Reshaping a nanobody against a Methanobrevibacter adenylyltransferase

The target is a protein adenylyltransferase from Methanobrevibacter, or possibly one domain of it. The site combines a helix near its N terminus, the loop leading into that helix, and a strand near its C terminus.

Target sequence: MIQVSPDEMEIIINIIQKHAKNCKVLIFGSRLKGNNKKFSDLDLAFICNEGLGLKRRINLDIKFEESDLPYKVDVVDYNEASKEFKKIIDEKNKKIWDNSG

The binder is a 121-residue nanobody, starting from this sequence: QVQLVESGGGLVQAGGSLRLSCAASGFTLSNNFVWWYRQAPGKEREWVAAIYVKVGTTWYADSVKGRFTISRDNAKNTVYLQMNSLKPEDTAVYYCNVLVIRPSGTLETYWGQGTQVTVSA

Here is the predicted structure of the unmutated complex.
């Protein structure tokens, strides 16, 4: 289950819709399983047409860090993730955004 | 004009069930996030359930997990909250809240007027 408050989700979606066009976004990791601590990282995997890319990843990192979120957001470019890491993401995730077309 | 109308509230005995509806007009719920909140007398408003309507992804507050189910009917432009195994502490005014993404990219939040749920012991 996702453990992200509505106010936190509004911040996340605002950043994603502005800076990650043509992407699907998944929550995975500890926040999905519902056993997260309040300030543990939020893991987001970005699956984008032709990849997320370094420029967009850096901009997303900056926007999440500048935001009022009470935790760090780990931005993962799914296209560049190792085969093993993709298996981890694919095994258990929840899609919170889909603007891939 | 954007409008949200909640319905389905009422008086029910503990252990009973109710189904709330949140009907939207003036916009389509697709691509939007919908939350159910509740507010008991003298308490702060708290969220209980959420859905990303486009995909159907759902999540719940711990206090209602396993008892409440949020769902959608895109043909009716409506989101539902099925409440089972109701307890007196679920007594509150229930509100739906929608995060609307305008074509400009601006995010706007809209609230309904609320529907009363009362659970008697």
């Amino acid at each position: 289950m996702i453990q992200v408050s509505p106010d936190e989700m509004e911040i996340i979606i605002n950043i994603i819709q502005k800076h990650a066009k043509n992407c699907k976004v998944l929550i995975f990791g500890s926040r999905l399983k519902g056993n997260n601590k309040k300030f543990s990282d939020l893991d987001l995997a970005f699956i984008c047409n032709e990849g997320l890319g370094l420029k967009r990843r850096i901009n997303l990192d900056i926007k999440f860090e500048e935001s009022d979120l009470p935790y760090k957001v780990d931005v993962v470019d799914y296209n560049e993730a190792s085969k093993e890491f993709k298996k981890i993401i694919d095994e258990k995730n929840k899609k919170i955004w889909d603007n891939s077309g | 004009q954007v409008q949200l109308v909640e319905s389905g509230g009422g008086l029910v005995q503990a252990g009973g069930s109710l189904r709330l509806s949140c009907a939207a007009s003036g916009f389509t719920l697709s691509n939007n996030f919908v939350w159910w909140y509740r507010q008991a007398p003298g308490k702060e408003r708290e969220w209980v359930a959420a859905i990303y309507v486009k995909v159907g992804t759902t999540w719940y507050a711990d206090s209602v997990k396993g008892r409440f189910t949020i769902s959608r009917d895109n043909a009716k432009n409506t989101v539902y909250l099925q409440m089972n195994s109701l307890k007196p502490e679920d007594t509150a005014v229930y509100y739906c809240n929608v995060l609307v993404i305008r074509p400009s990219g601006t995010l706007e939040t809209y609230w309904g007027q609320g529907t009363q749920v009362t659970v008697s012991a």

Numbering runs sequentially along each chain and follows no antibody scheme. All structures and binding outcomes here are computed, and none has been tested experimentally. Each variant is compared with the parent sequence, meaning the best design up to that point.

True or false: the F33P variant and the parent sequence bind about equally? False; the variant is predicted to bind far worse. The binder's Phe33, in CDR1, rests against the target's Met9, Ile13 and Trp97, whereas proline yields no reliable model of the complex. Losing the aromatic ring probably leaves that hydrophobic patch uncovered, and proline may also distort the backbone.

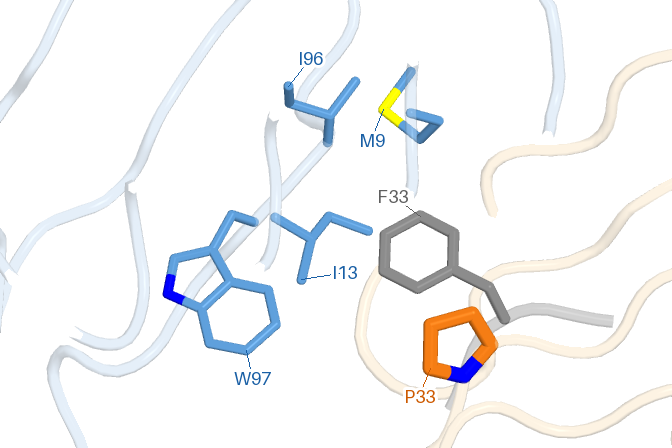
F33P beside target Met9, Ile13, Ile96 and Trp97, with the old side chain gray, the new one orange and target residues blue. The close-ups each come from a single predicted structure, whose polar contacts are dashed; a bond that most other predictions lack is treated as absent in the text.

In what direction, if any, would T57Y+L107N move binding? Sharply downward, the prediction says. In CDR2, Thr57 touches the target's Lys94 and hydrogen bonds to its Lys95 backbone, while Leu107 in CDR3 lies against target Asn14. The variant finds no convincing fit. Crowding by tyrosine or the loss of leucine's nonpolar surface could be responsible.

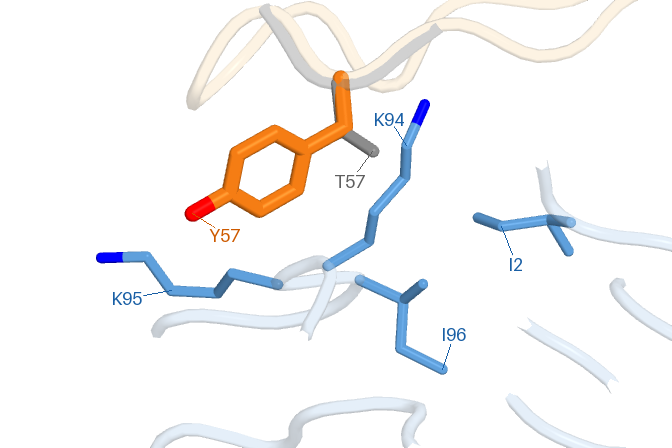
T57Y near target Ile2, Lys94, Lys95 and Ile96, with the variant laid onto the earlier design's pose.

Does Y52H+T58Y+W59I make the association less stable? Yes, it is predicted to be less stable. In the parent's CDR2, Tyr52 contacts target Ile96, Trp97 and Asp98, the Thr58 backbone hydrogen bonds to target Lys94, and Trp59 covers target Ile2 and Met9. The variant's placement is uncertain, so the cost cannot be assigned to any one edit.

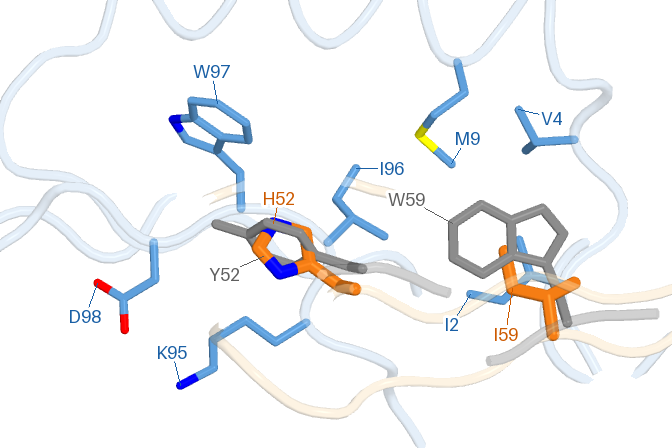
Y52H and W59I among target Ile2, Val4, Met9 and Lys95 through Asp98.

Would the L107D variant bind better or worse than the parent sequence? Far worse, by prediction. Leucine's contact with target Asn14 gives way to a complex that cannot be modelled with confidence. Aspartate is shorter and negatively charged, which plausibly suits it poorly to a helix face that already carries the target's Glu10.

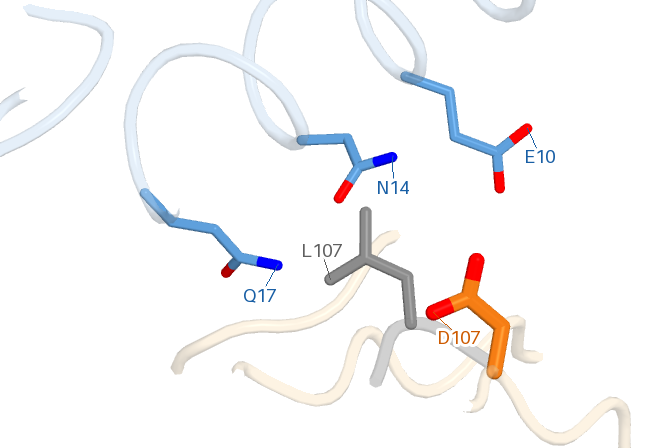
L107D beside target Glu10, Asn14 and Gln17.

Is V55Y worth making? Probably, yes: a gain in binding is predicted. Val55 in CDR2 touches only the target's Lys95, while tyrosine keeps that contact and also reaches target Asp98, hydrogen bonding to it. A long ring with a polar tip seems well suited to this strand. The binder's Asn31 also picks up target Trp97 and Asp98, and its Phe33 trades target Trp97 for Ile96. V55Y joins the parent sequence.

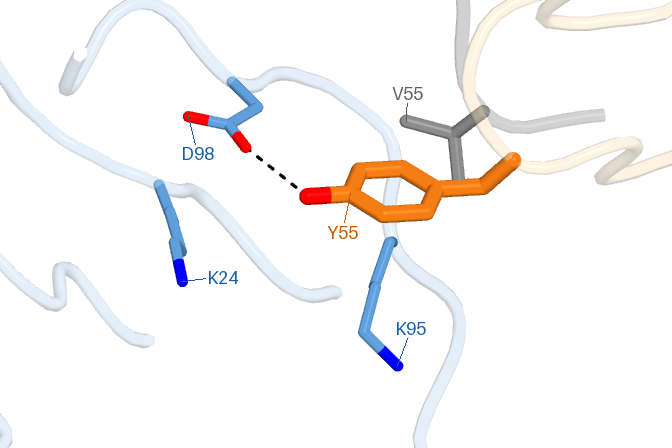
V55Y with target Lys24, Lys95 and Asp98.

True or false: F33Y+V100R+T109I leaves binding about where it is? False; predicted binding is far better. Tyr33 keeps phenylalanine's contacts with target Met9 and Ile13 and adds a hydrogen bond to the target's Ile96 backbone. In CDR3, Thr109 only grazes target Glu10, but the more hydrophobic isoleucine lies across Pro6, Asp7 and Glu10. Position 100 has no lasting contact before or after.

Elsewhere, the binder's Trp35 gains target Val4 and Ser5, while its Asn31 loses its recent contacts. The contacts point to Tyr33 and Ile109, though no edit is tested alone. All three carry forward.

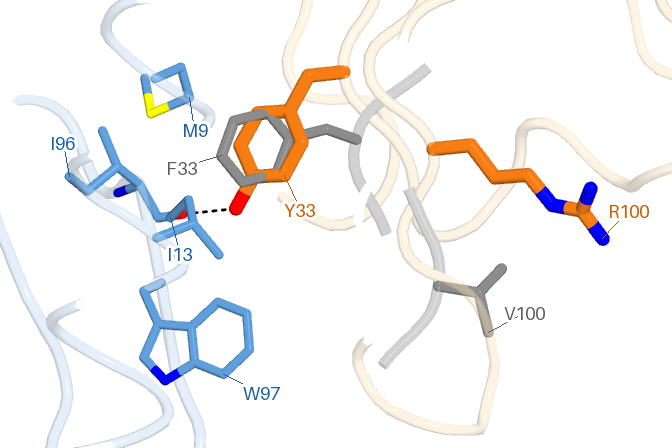
F33Y and V100R, shown with target Met9, Ile13, Ile96 and Trp97.

Which way, if any, would E108R shift binding? Steeply downward, according to the prediction. Glu108 in CDR3 has no steady partner on the target, yet with arginine there the binder has no dependable pose. The contacts do not explain this result.

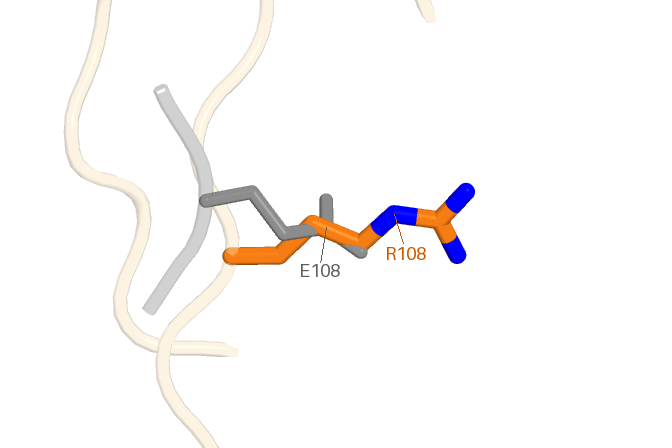
E108R, with no target residue close enough to be drawn.

Does Y55N+T58I+G105I destabilize the complex? Yes, a large loss of stability is predicted. In the parent, Tyr55 now spans target Lys95 through Asp98, and the backbones of Thr58 and CDR3's Gly105 hydrogen bond to target Lys94 and Gln17, respectively. No clear binding arrangement emerges for the variant. Asparagine may cover too little of the strand, or isoleucine may not fit where glycine sits.

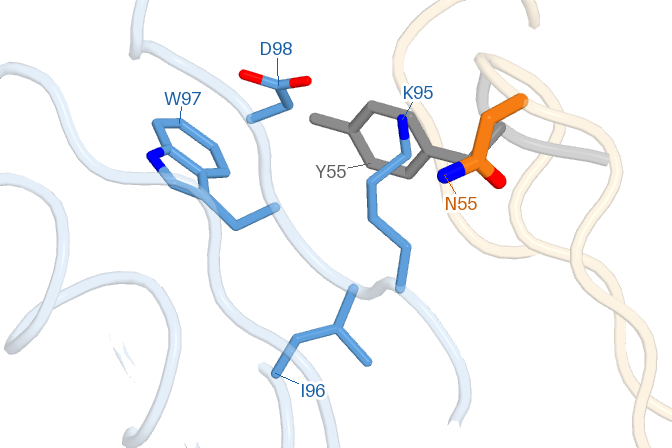
Y55N beside target Lys95 through Asp98, with the variant laid onto the earlier design's pose.

Would W35M bind better or worse than the parent sequence? It is expected to bind far worse. Trp35 in CDR1 sits against target Ser5, Pro6 and Met9 and hydrogen bonds to the target's Val4 backbone. With methionine, the binder cannot be placed reliably. Methionine is hydrophobic too, but it lacks the flat ring and its hydrogen bond donor, which likely both matter here.

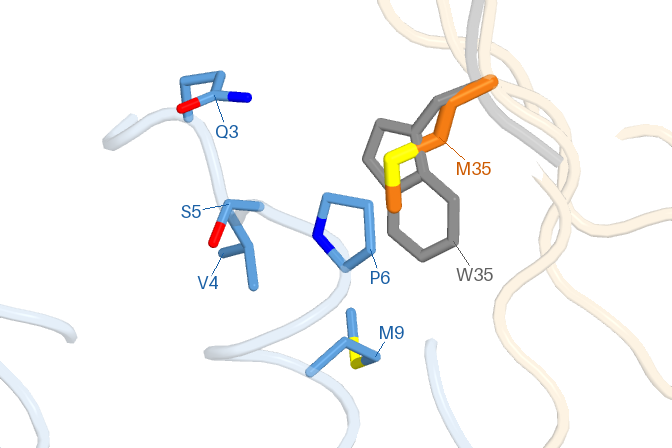
W35M near target Gln3 through Pro6 and Met9, with the variant laid onto the earlier design's pose.

What about N32A+Y52A: is it worth it? Probably, since binding is predicted to improve. Position 32 in CDR1 has no steady target contact either way. Tyr52 leans on target Met9 and Ile96, whereas alanine just brushes target Lys95. Meanwhile the binder's Thr57 gains packing against target Lys95, and its Trp59 leaves target Met1 and Ile27 for Ile96. Removing a bulky ring may let CDR2 settle against the strand, though Ala32 could also contribute. Both edits enter the parent sequence.

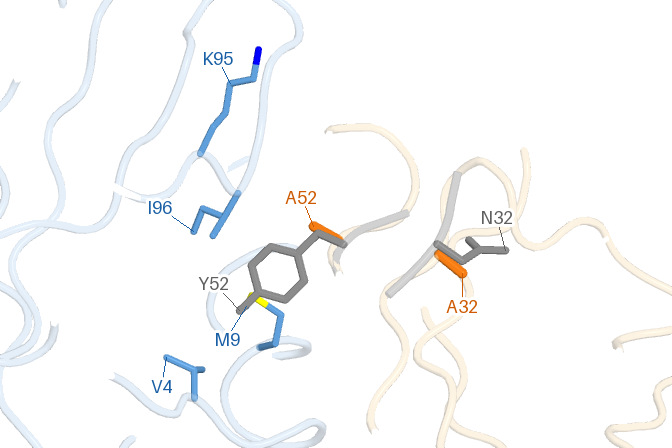
Y52A and N32A, shown with target Val4, Met9, Lys95 and Ile96.

True or false: the Y55V+I109T variant binds about as well as the parent sequence? False; it is predicted to bind worse. Both edits restore starting residues. Val55 loses target Trp97 and the hydrogen bond to the target's Asp98 backbone, although the binder's Lys54 forms one instead. Thr109 loses target Pro6 and Asp7 and scarcely reaches Glu10. The smaller side chains seem to cover too little, though their shares of the loss are unknown.

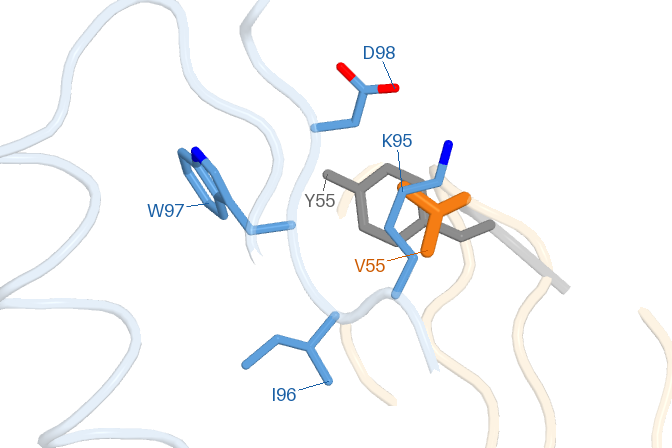
Y55V beside target Lys95 through Asp98.

In what direction, if any, would N97R move binding? None; predicted binding stays put. The binder's Asn97, at the base of CDR3, touches target Pro6, and arginine does the same. Its positive charge finds no new partner, even with target Asp7 nearby. The parent keeps asparagine.

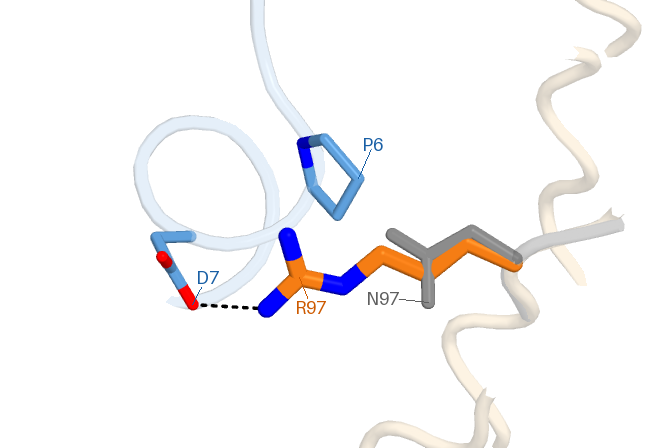
N97R next to target Pro6 and Asp7.

Does Y55H+T57S+I101A make the association less stable? Yes, much less stable in the prediction. His55 touches the same target residues as tyrosine but loses the hydrogen bond to the Asp98 backbone. Ser57 keeps its hydrogen bond to target Lys95 but stops packing against it. In CDR3, Ala101 gives up isoleucine's light contacts with target Ile13, Gln17 and Trp97. These small losses may add up.

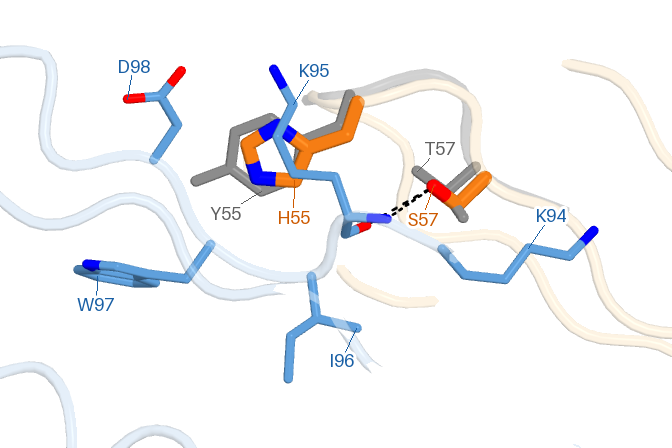
Y55H and T57S along target Lys94 through Asp98.

Would T57S+I109L bind better or worse than the parent sequence? Neither; it is predicted to bind about the same. Ser57 again keeps the hydrogen bond while shedding some packing, and Leu109 covers target Pro6, Asp7 and Glu10 as isoleucine does. Serine therefore looks tolerable, which suggests that Y55H, I101A or both drive the previous variant's drop. The parent is unchanged.

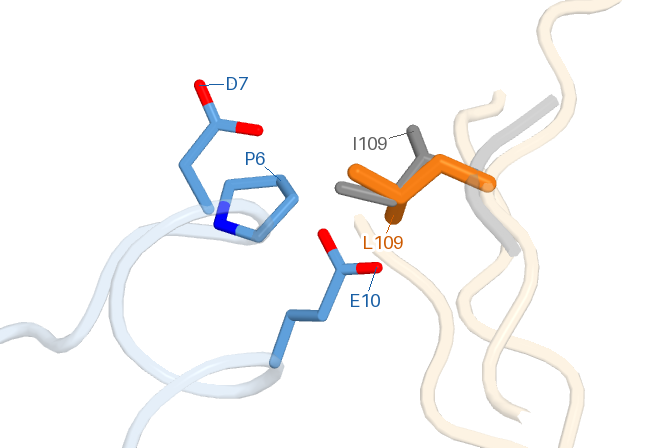
I109L against target Pro6, Asp7 and Glu10.

Is Y33Q+L99G worth making? Probably not; binding is predicted to fall steeply. Tyr33 bridges the target's helix and strand, and Leu99 in CDR3 rests on target Met9 and Glu10. The variant has no trustworthy pose. Both edits strip nonpolar surface from around target Met9, a plausible cause that cannot be pinned on either alone.

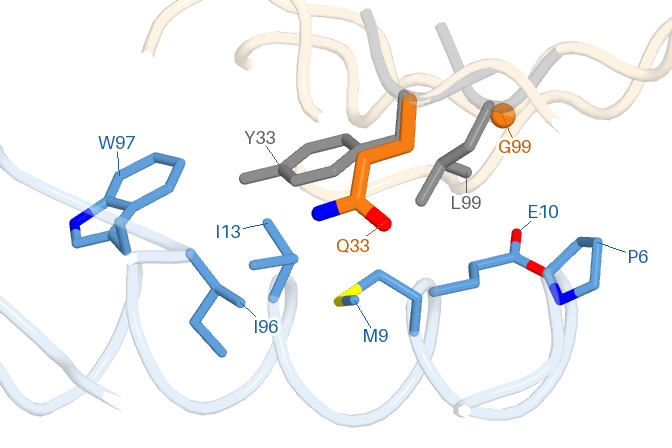
Y33Q and L99G near target Pro6, Met9, Glu10, Ile13, Ile96 and Trp97, with the variant laid onto the earlier design's pose.

True or false: L99K and the parent sequence bind about equally? False; the variant's predicted binding is far worse. Lysine might seem a natural partner for target Glu10, but no well-defined complex results. Leucine also contacts target Met9, so the position probably needs hydrophobic packing more than an opposite charge.

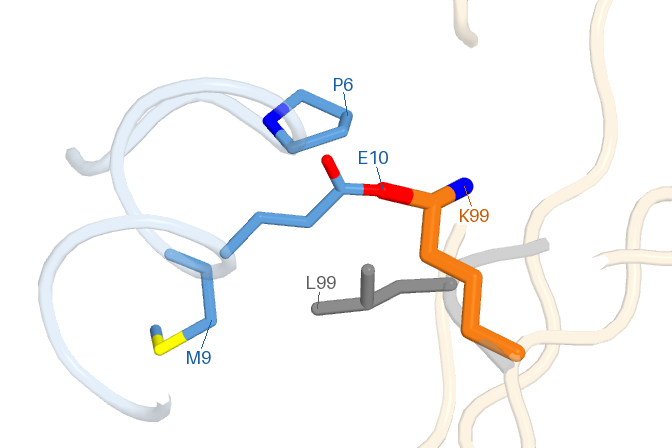
L99K beside target Pro6, Met9 and Glu10.

Where, if anywhere, would I101V move binding? Nowhere much, by prediction. Ile101 skims target Ile13, Gln17 and Trp97, while valine rests against Trp97 alone. Either branched hydrophobic side chain appears adequate, and the parent keeps isoleucine.

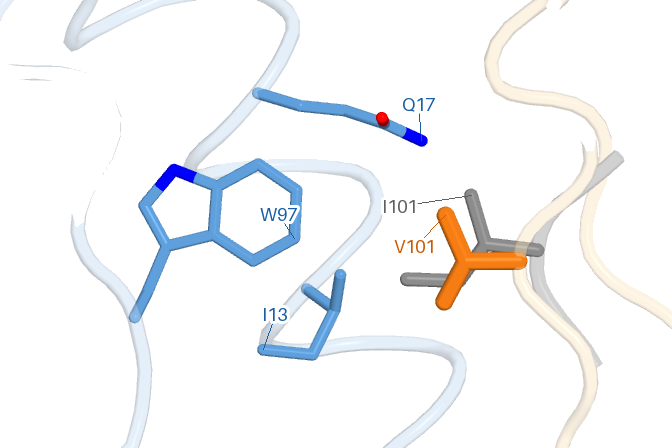
I101V with target Ile13, Gln17 and Trp97.

The best design overall is N32A+F33Y+Y52A+V55Y+V100R+T109I. It is predicted to bind far better than the starting nanobody, and its interface is modelled with confidence.

Final sequence: QVQLVESGGGLVQAGGSLRLSCAASGFTLSNAYVWWYRQAPGKEREWVAAIAVKYGTTWYADSVKGRFTISRDNAKNTVYLQMNSLKPEDTAVYYCNVLRIRPSGTLEIYWGQGTQVTVSA

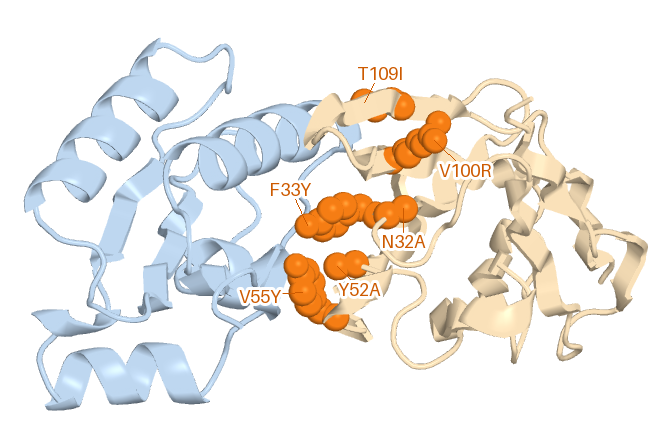
The whole final complex, with the target pale blue, the binder pale orange and side chains that differ from the start as orange spheres.

Against this target, the predictions favor aromatic residues that both pack and hydrogen bond to its backbone: binder Tyr33 at target Ile96, Trp35 at target Val4, and Tyr55 at target Asp98. Along the target's helix they favor hydrophobic side chains, with leucine at binder positions 99 and 107, isoleucine or leucine at 109, and isoleucine or valine at the peripheral 101. Along the strand, they favor threonine or serine at binder position 57 and accept alanine at 52. The best model also retains the binder's Trp59 against the strand and backbone hydrogen bonds from its Thr58 and Gly105.

The predictions argue against proline at binder position 33, methionine at 35, and charges such as lysine at 99 or aspartate at 107. They also disfavor arginine in place of the binder's Glu108, a reminder that a residue without a steady target contact is not always free to change.